The target is the molybdopterin synthase sulfur carrier subunit from Cyanophyceae.

Target sequence: MPEPISITVKLFAIYQEAYGQPEVQWQFSEGATVGAVRDRALAEHPKLEAWRDRTRLGLNLQFVADDTPLKDGDEVVLIPPVSGG

Starting antibody Fv, numbered sequentially along each chain: VH: EVQLQESGPSLVKPSQTLSLTCSVTGDSISSNAWSWIRKFPGNKLEYMGYIDYDGDTYYHPSLKSRISITRDTSKNQHYLQLSSVTTEDTATYYCANYPLEYWGEGTLVTVSA VL: DIVLTQSPATLSVTPGDSVSLSCRASQSISQFLHWYQQKSHESPRLLIKYEAERASGIPSRFSGSGSGTDFTLSINSVETEDFGMYFCQQNASKPYTFGGGTKLEIK

In silico complex, binder last:
Amino acid sequence: MPEPISITVKLFAIYQEAYGQPEVQWQFSEGATVGAVRDRALAEHPKLEAWRDRTRLGLNLQFVADDTPLKDGDEVVLIPPVSGG
Amino acid sequence: EVQLQESGPSLVKPSQTLSLTCSVTGDSISSNAWSWIRKFPGNKLEYMGYIDYDGDTYYHPSLKSRISITRDTSKNQHYLQLSSVTTEDTATYYCANYPLEYWGEGTLVTVSA
Amino acid sequence: DIVLTQSPATLSVTPGDSVSLSCRASQSISQFLHWYQQKSHESPRLLIKYEAERASGIPSRFSGSGSGTDFTLSINSVETEDFGMYFCQQNASKPYTFGGGTKLEIK
Repeated sequence: MPEPISITVKLFAIYQEAYGQPEVQWQFSEGATVGAVRDRALAEHPKLEAWRDRTRLGLNLQFVADDTPLKDGDEVVLIPPVSGG
Repeated sequence: EVQLQESGPSLVKPSQTLSLTCSVTGDSISSNAWSWIRKFPGNKLEYMGYIDYDGDTYYHPSLKSRISITRDTSKNQHYLQLSSVTTEDTATYYCANYPLEYWGEGTLVTVSA
Repeated sequence: DIVLTQSPATLSVTPGDSVSLSCRASQSISQFLHWYQQKSHESPRLLIKYEAERASGIPSRFSGSGSGTDFTLSINSVETEDFGMYFCQQNASKPYTFGGGTKLEIK
């Protein structure tokens, strides 16, 4: 049986506010992609759905496409657009 | 630790409104979304709807003409009202958070003349 | 509406056996498949969320996997406290739905 992979998810701005903390540890199926991380956050906090298309996905300090594969221990960053306040 | 407890009548007559209360301890209801689920005889589960932390609601389409989910943040409670009940509404009713990690104990409601 | 079909309806096993429970969705639901256990006279208990993540306090003998439409809950070396009903649930698309359940019973 494949073991789940463990991902650190860093949260900024509206994501950090929704979760009440700067990061979470999540598990995914082997073969999951970076887009799955954003999709889960939006499923847990439906009010954030409006930000889906404007959220950038970081993987290990690089911006990446949704379909980029995850591996165990990866660090994903959910970066919403930031206005000057 | 978050705990949920349903309360309300166990017997309701057809055509009346079923009213249930979910009391939450260990967290503020204004920081989460809260769900109602029911389990019919025969082990069929139905997700009825939720109220989110902004007070906005979602209802199962088959129920939306009869259901109301509300809350009172000062009492840390949320409520289910289901109007015009029939015997088909006999079920065990659960409250839960969203996405259904913490569940109440459940309360059996029988709709019978 | 997304229909979740669980199989088998009943699974009879001896403690120590390893088992797999199936949940098939009528269309892709991505990762949004969750597993619950419900024992007699108890509330449902979340076991696995988002197809693969064990909920807090759930023993490692429980694991989940999936492919967007076909999902499996595996129990490695069933213990006596594991007997009961198992339900899958999806929140990919409203209305959110549950599977019909699999009863895990002692042989």

Every structure and outcome here is a model's prediction of the interface, and none was measured in a lab.

The first mutant, light Y50Q, ranks lower than the starting design. In CDR-L2, Tyr50 lies against Arg40 and Glu44 on a target helix and hydrogen bonds to Glu44. With glutamine there, the model finds no convincing way to dock the antibody. Glutamine can form hydrogen bonds too, so the missing ingredient may be the ring's broad, rigid surface.

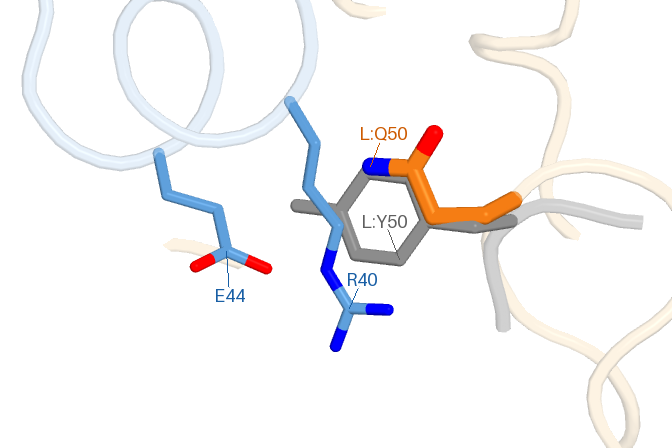
Light Y50Q beside target Arg40 and Glu44, with the old side chain in gray, the new one in orange and target residues in blue. Dashes in these pictures mark polar contacts in a single prediction; the text goes by what most predictions agree on, which may be fewer bonds.

Light Q31T, in CDR-L1, is predicted to weaken binding. Gln31 hydrogen bonds to the backbone of Ala36 on the same target helix. The shorter, branched threonine may be unable to reach that far, though the mutant's placement is too uncertain to tell. The starting sequence remains the working design.

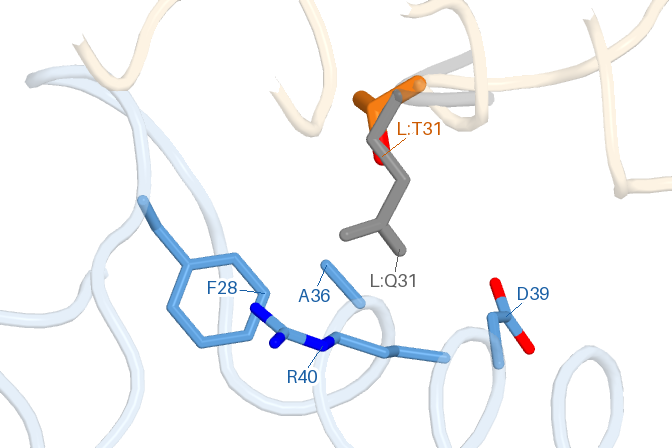
Light Q31T with target Phe28, Ala36, Asp39 and Arg40.

Heavy P99N ranks far higher and becomes the working design. The proline in CDR-H3 has no consistent contact with the target, whereas Asn99 rests against target Glu44 and hydrogen bonds to its backbone. Proline has no hydrogen to donate, so the gain plausibly comes from putting a donor within reach of the helix. Releasing proline's constraint on the loop may also help.

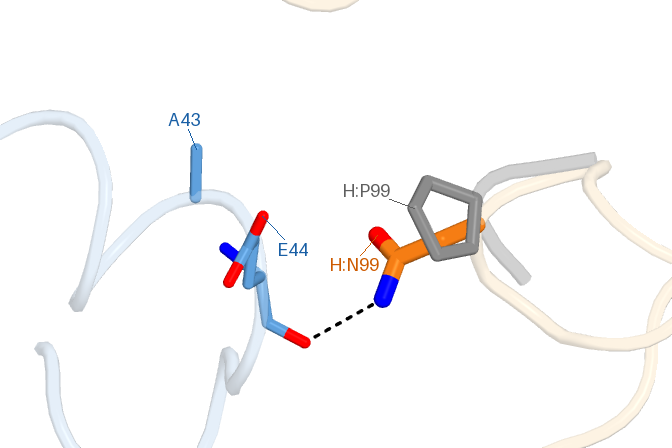
Heavy P99N near target Ala43 and Glu44.

Adding heavy A33E, in CDR-H1, is predicted to strengthen binding, and the substitution is kept. Neither alanine nor glutamate holds a contact with the target in this comparison. The one difference is on the other chain, where light Glu53 settles against target Trp26, a contact also seen in the starting design. The contacts do not really explain the gain.

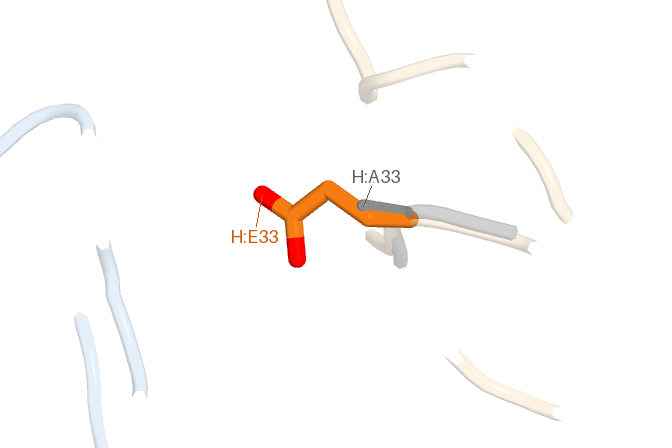
Heavy A33E, with no target residue close enough to be drawn.

Light Q31F is inferior by the score and is dropped. Phenylalanine gives up the hydrogen bond to the Ala36 backbone and spreads over target Phe28, Ala36, Asp39 and Arg40. Meanwhile, light Glu51 stops pressing against target Ser29. In this setting, the added surface apparently does not make up for what is lost.

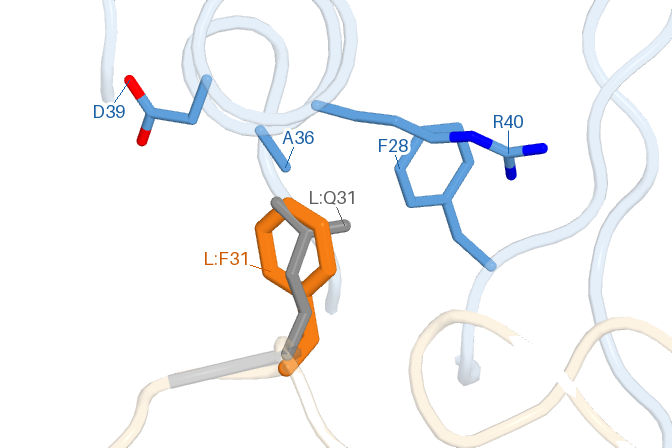
Light Q31F among target Phe28, Ala36, Asp39 and Arg40.

With light E53T, the design ranks far lower. Glu53 in CDR-L2 ties two parts of the target together: it lies along Trp26 and Gln27 on a strand, hydrogen bonding to the Gln27 backbone, and forms a salt bridge with Arg40 on the helix. Threonine keeps the Gln27 contacts but loses Trp26 and Arg40. Light Gln31 picks up a hydrogen bond to Arg40, yet the broken link from position 53 to that arginine is the likely cost.

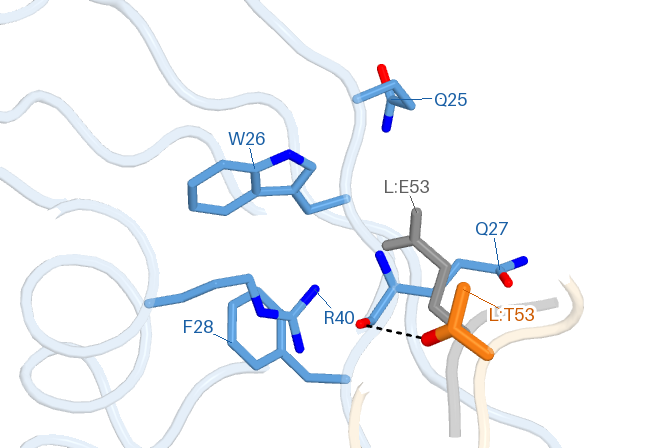
Light E53T with target Gln25, Trp26, Gln27, Phe28 and Arg40.

Heavy D52S together with light A52E/N91S is predicted to weaken binding greatly, and the model cannot place this mutant reliably. In the working design, heavy Asp52 in CDR-H2 forms a salt bridge with target Lys47, light Ala52 in CDR-L2 sits against Ser29, and light Asn91 in CDR-L3 only grazes Ala43. Removing the salt bridge could hurt, as could forcing a long, charged side chain into alanine's place. Because the substitutions arrive together, none can be singled out.

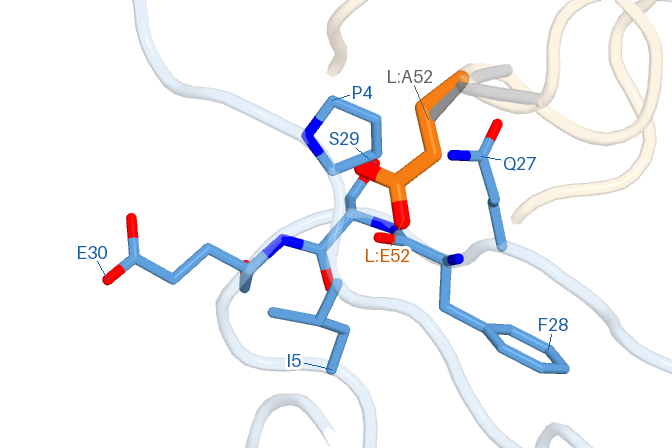
Light A52E, laid onto the earlier design's pose, with target Pro4, Ile5, Gln27, Phe28, Ser29 and Glu30.

Light E53Q ranks about level with the working design, which keeps its glutamate. Glutamine preserves the contacts with target Trp26 and Gln27 and meets Arg40 with a hydrogen bond in place of the salt bridge. Nearby, light Gln31 also bonds to Arg40, light Lys49 pairs with target Glu44, and light Tyr50 touches Ala43. Set beside threonine, this suggests that a polar link to Arg40 matters more than the negative charge itself.

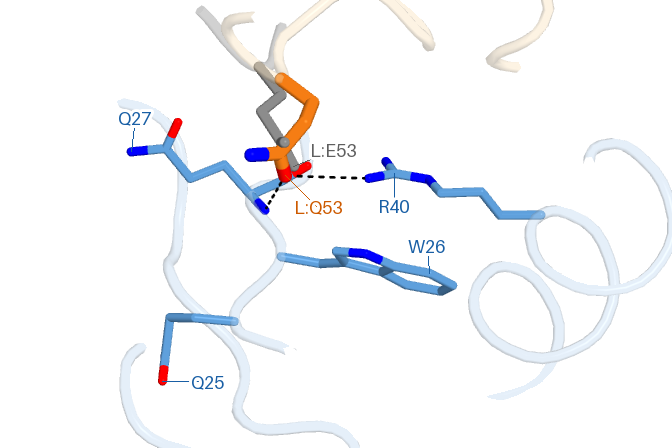
Light E53Q with target Gln25, Trp26, Gln27 and Arg40.

Light Y50S is far inferior by the score. Serine still touches target Arg40, but both the packing and the hydrogen bond with Glu44 disappear. It has a hydroxyl, as tyrosine does, but holds it much closer to the backbone. Along with the glutamine mutant, this points to a need for a ring that spans Arg40 and Glu44 and carries the hydroxyl to its partner. Tyr50 stays.

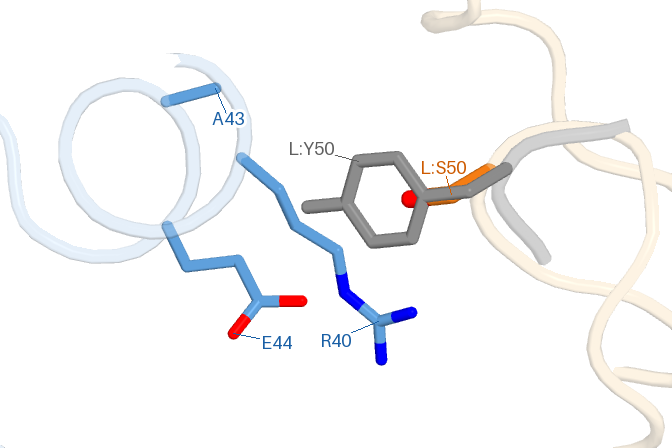
Light Y50S beside target Arg40, Ala43 and Glu44.

Heavy D54R ranks lower and is set aside. Asp54 in CDR-H2 forms a salt bridge with target Lys47, while arginine finds no lasting contact. Reversing the charge removes an attraction and brings a positive group toward the lysine, which probably accounts for the drop.

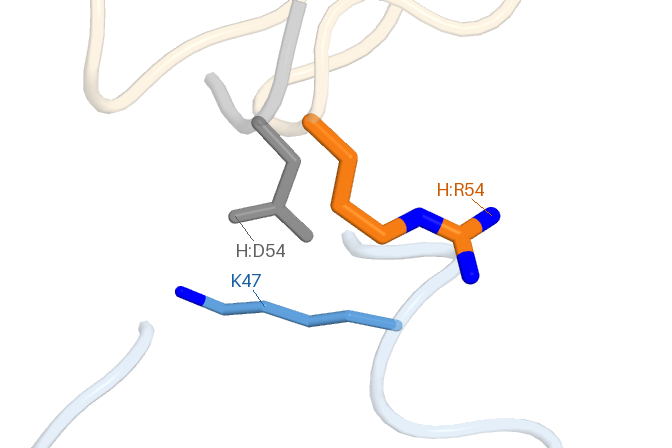
Heavy D54R near target Lys47.

Predicted binding is essentially unchanged by light E51D, so Glu51 remains. This CDR-L2 glutamate hydrogen bonds to Ser29, in a target loop, and also lies against it. The shorter aspartate keeps the bond without the packing, suggesting that the extra carbon contributes little.

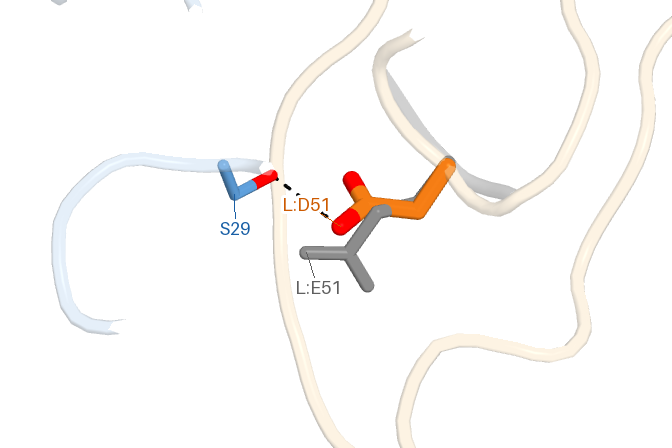
Light E51D next to target Ser29.

Light F32Y is predicted to weaken binding and is not adopted. Phe32 in CDR-L1 covers Asp39 and Ala43 on the target helix, but tyrosine holds on to Ala43 alone. New contacts from light Tyr50 to Ala43 and from light Ala52 to target Phe28 do not rescue it. The added hydroxyl may fit poorly here and nudge the ring away from Asp39.

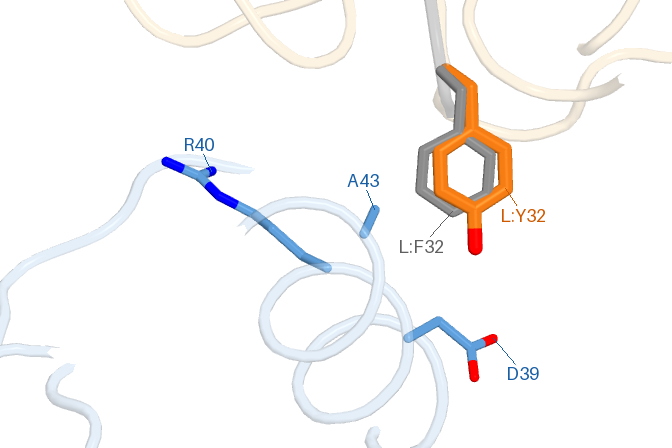
Light F32Y with target Asp39, Arg40 and Ala43.

Light A52V is superior by the score and joins the working design. Alanine touches only target Ser29, whereas valine also reaches Pro4 and Phe28. Its extra methyl groups appear to fill a small hydrophobic space beside those rings. The rest of the interface adjusts: heavy Asp54 and Tyr98 gain packing against target Lys47 and Glu44, respectively, while light Glu51 and Glu53 lose theirs against Ser29 and Trp26.

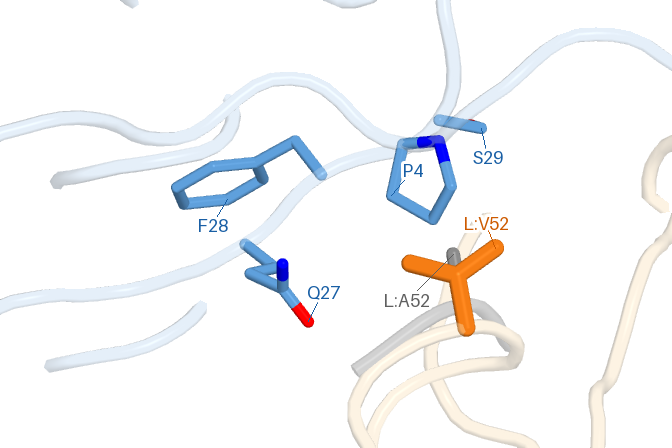
Light A52V with target Pro4, Gln27, Phe28 and Ser29.

Light Q31F, now in the presence of Val52, ranks about the same as the working design and is not kept. The ring again trades the Ala36 backbone bond for contact with target Phe28, Ala36, Asp39 and Arg40, and this time light Glu51 loses its hydrogen bond to Ser29. A substitution that was costly earlier is now neutral, perhaps because Val52 secures the region around Phe28 and Ser29.

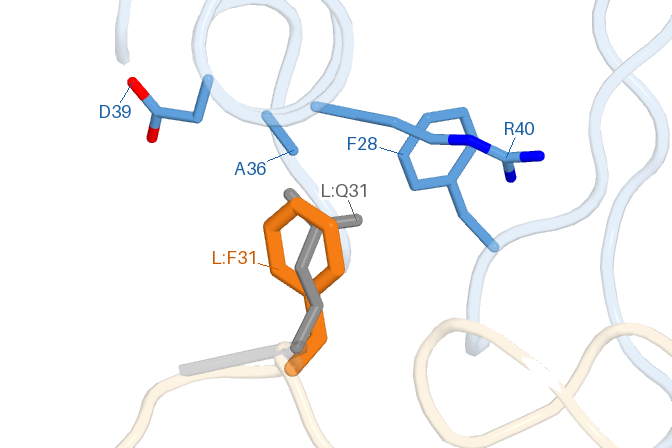
Light Q31F in the Val52 background, with target Phe28, Ala36, Asp39 and Arg40.

Heavy N32R/Y98L combined with light Q31F ranks higher, and all three substitutions are carried forward. Heavy position 32, in CDR-H1, makes no stable target contact as either asparagine or arginine. In CDR-H3, Leu98 retains tyrosine's contact with target Pro46 but lets go of Glu44. Light Phe31 covers Phe28, Ala36 and Arg40, again at the expense of its predecessor's backbone bond and the bond from light Glu51 to Ser29.

Elsewhere, heavy Glu33 now hydrogen bonds to target His45 and heavy Tyr53 meets Ala18, although heavy Glu101 comes close to the similarly charged Glu44. Since Q31F alone was neutral, the gain seems to involve the heavy substitutions, perhaps through a reseating of that chain. Their individual shares are unknown.

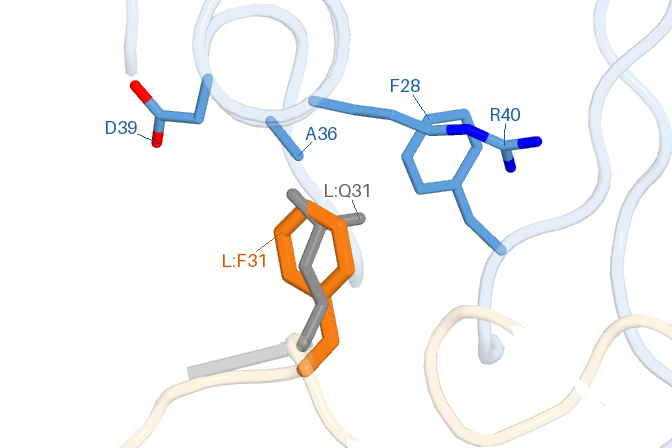
Light Q31F in the combined mutant, with target Phe28, Ala36 and Arg40 as well as Asp39.

The framework substitution light K49D is predicted to weaken binding sharply. Lys49 sits near the positive target Arg40, so an acid might seem a better neighbor. But Asp49 ends up near the negative Glu44, swapping one repulsion for another, even as heavy Glu101 moves clear of that residue. An extra acid is probably unwelcome beside Glu44, which light Tyr50 and heavy Asn99 both engage. Lys49 is retained.

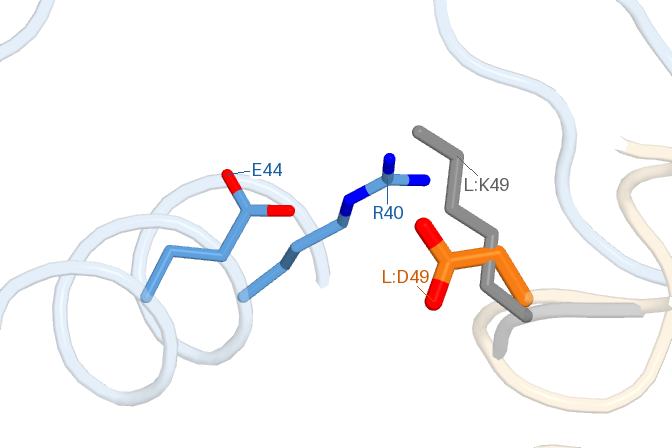
Light K49D with target Arg40 and Glu44.

Light E53D leaves the ranking much as it was, and the working design stands. Aspartate maintains the Gln27 contacts and the salt bridge with target Arg40. Light Glu51 regains its hydrogen bond to Ser29, while light Tyr50 loses its own to Glu44. Glutamate, glutamine and aspartate all reach Arg40 and fare alike, which supports the idea that threonine suffers because it does not.

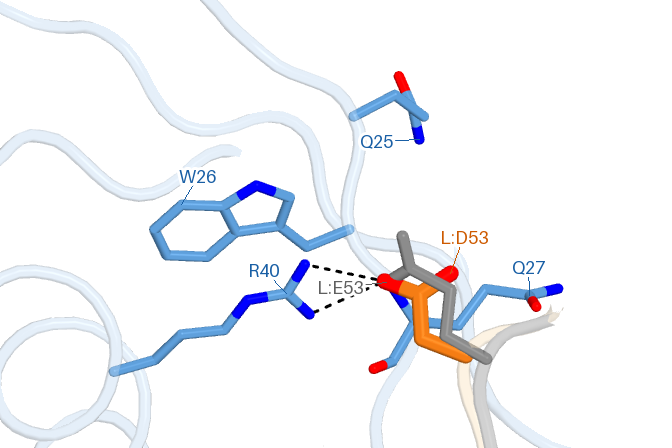
Light E53D with target Gln25, Trp26, Gln27 and Arg40.

The best design carries heavy N32R/A33E/Y98L/P99N and light Q31F/A52V. It ranks far higher than the starting antibody, and its interface is predicted with confidence.

Its sequence is: VH: EVQLQESGPSLVKPSQTLSLTCSVTGDSISSREWSWIRKFPGNKLEYMGYIDYDGDTYYHPSLKSRISITRDTSKNQHYLQLSSVTTEDTATYYCANLNLEYWGEGTLVTVSA VL: DIVLTQSPATLSVTPGDSVSLSCRASQSISFFLHWYQQKSHESPRLLIKYEVERASGIPSRFSGSGSGTDFTLSINSVETEDFGMYFCQQNASKPYTFGGGTKLEIK

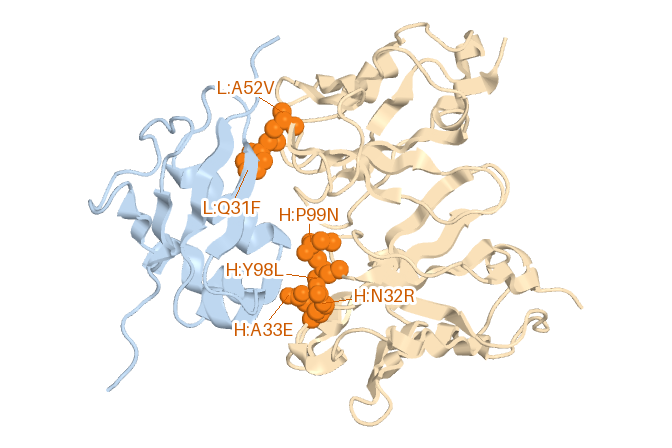
The whole final complex, with the target in pale blue, the antibody in pale orange and side chains that differ from the start as orange spheres.

The predictions favor a binder that grips the target helix around Arg40 and Glu44. That means tyrosine at light 50 to span both residues, phenylalanine at light 32 over Asp39 and Ala43, and asparagine at heavy 99 to bond with the Glu44 backbone. Light 53 does best with an acid or amide that links Arg40 to the backbone of Gln27.

On one side of this core, the models prefer a compact hydrophobic residue, valine, at light 52 against target Pro4, Phe28 and Ser29. On the other, they favor an acidic CDR-H2, with heavy Asp52, Asp54 and Asp56 gathered around target Lys47, though only Asp54 was tested alone. Heavy Glu33 at target His45 and heavy Leu98 at Pro46 round out the modelled site. Light 51 accepts either acid, and the value of phenylalanine at light 31 depends on the rest of the design.

The predictions argue against replacing the ring at light 50 with a smaller polar side chain, adding a hydroxyl at light 32, or using threonine at light 31 or 53. They also disfavor a positive charge at heavy 54, facing target Lys47, and a negative one at light 49, beside target Glu44.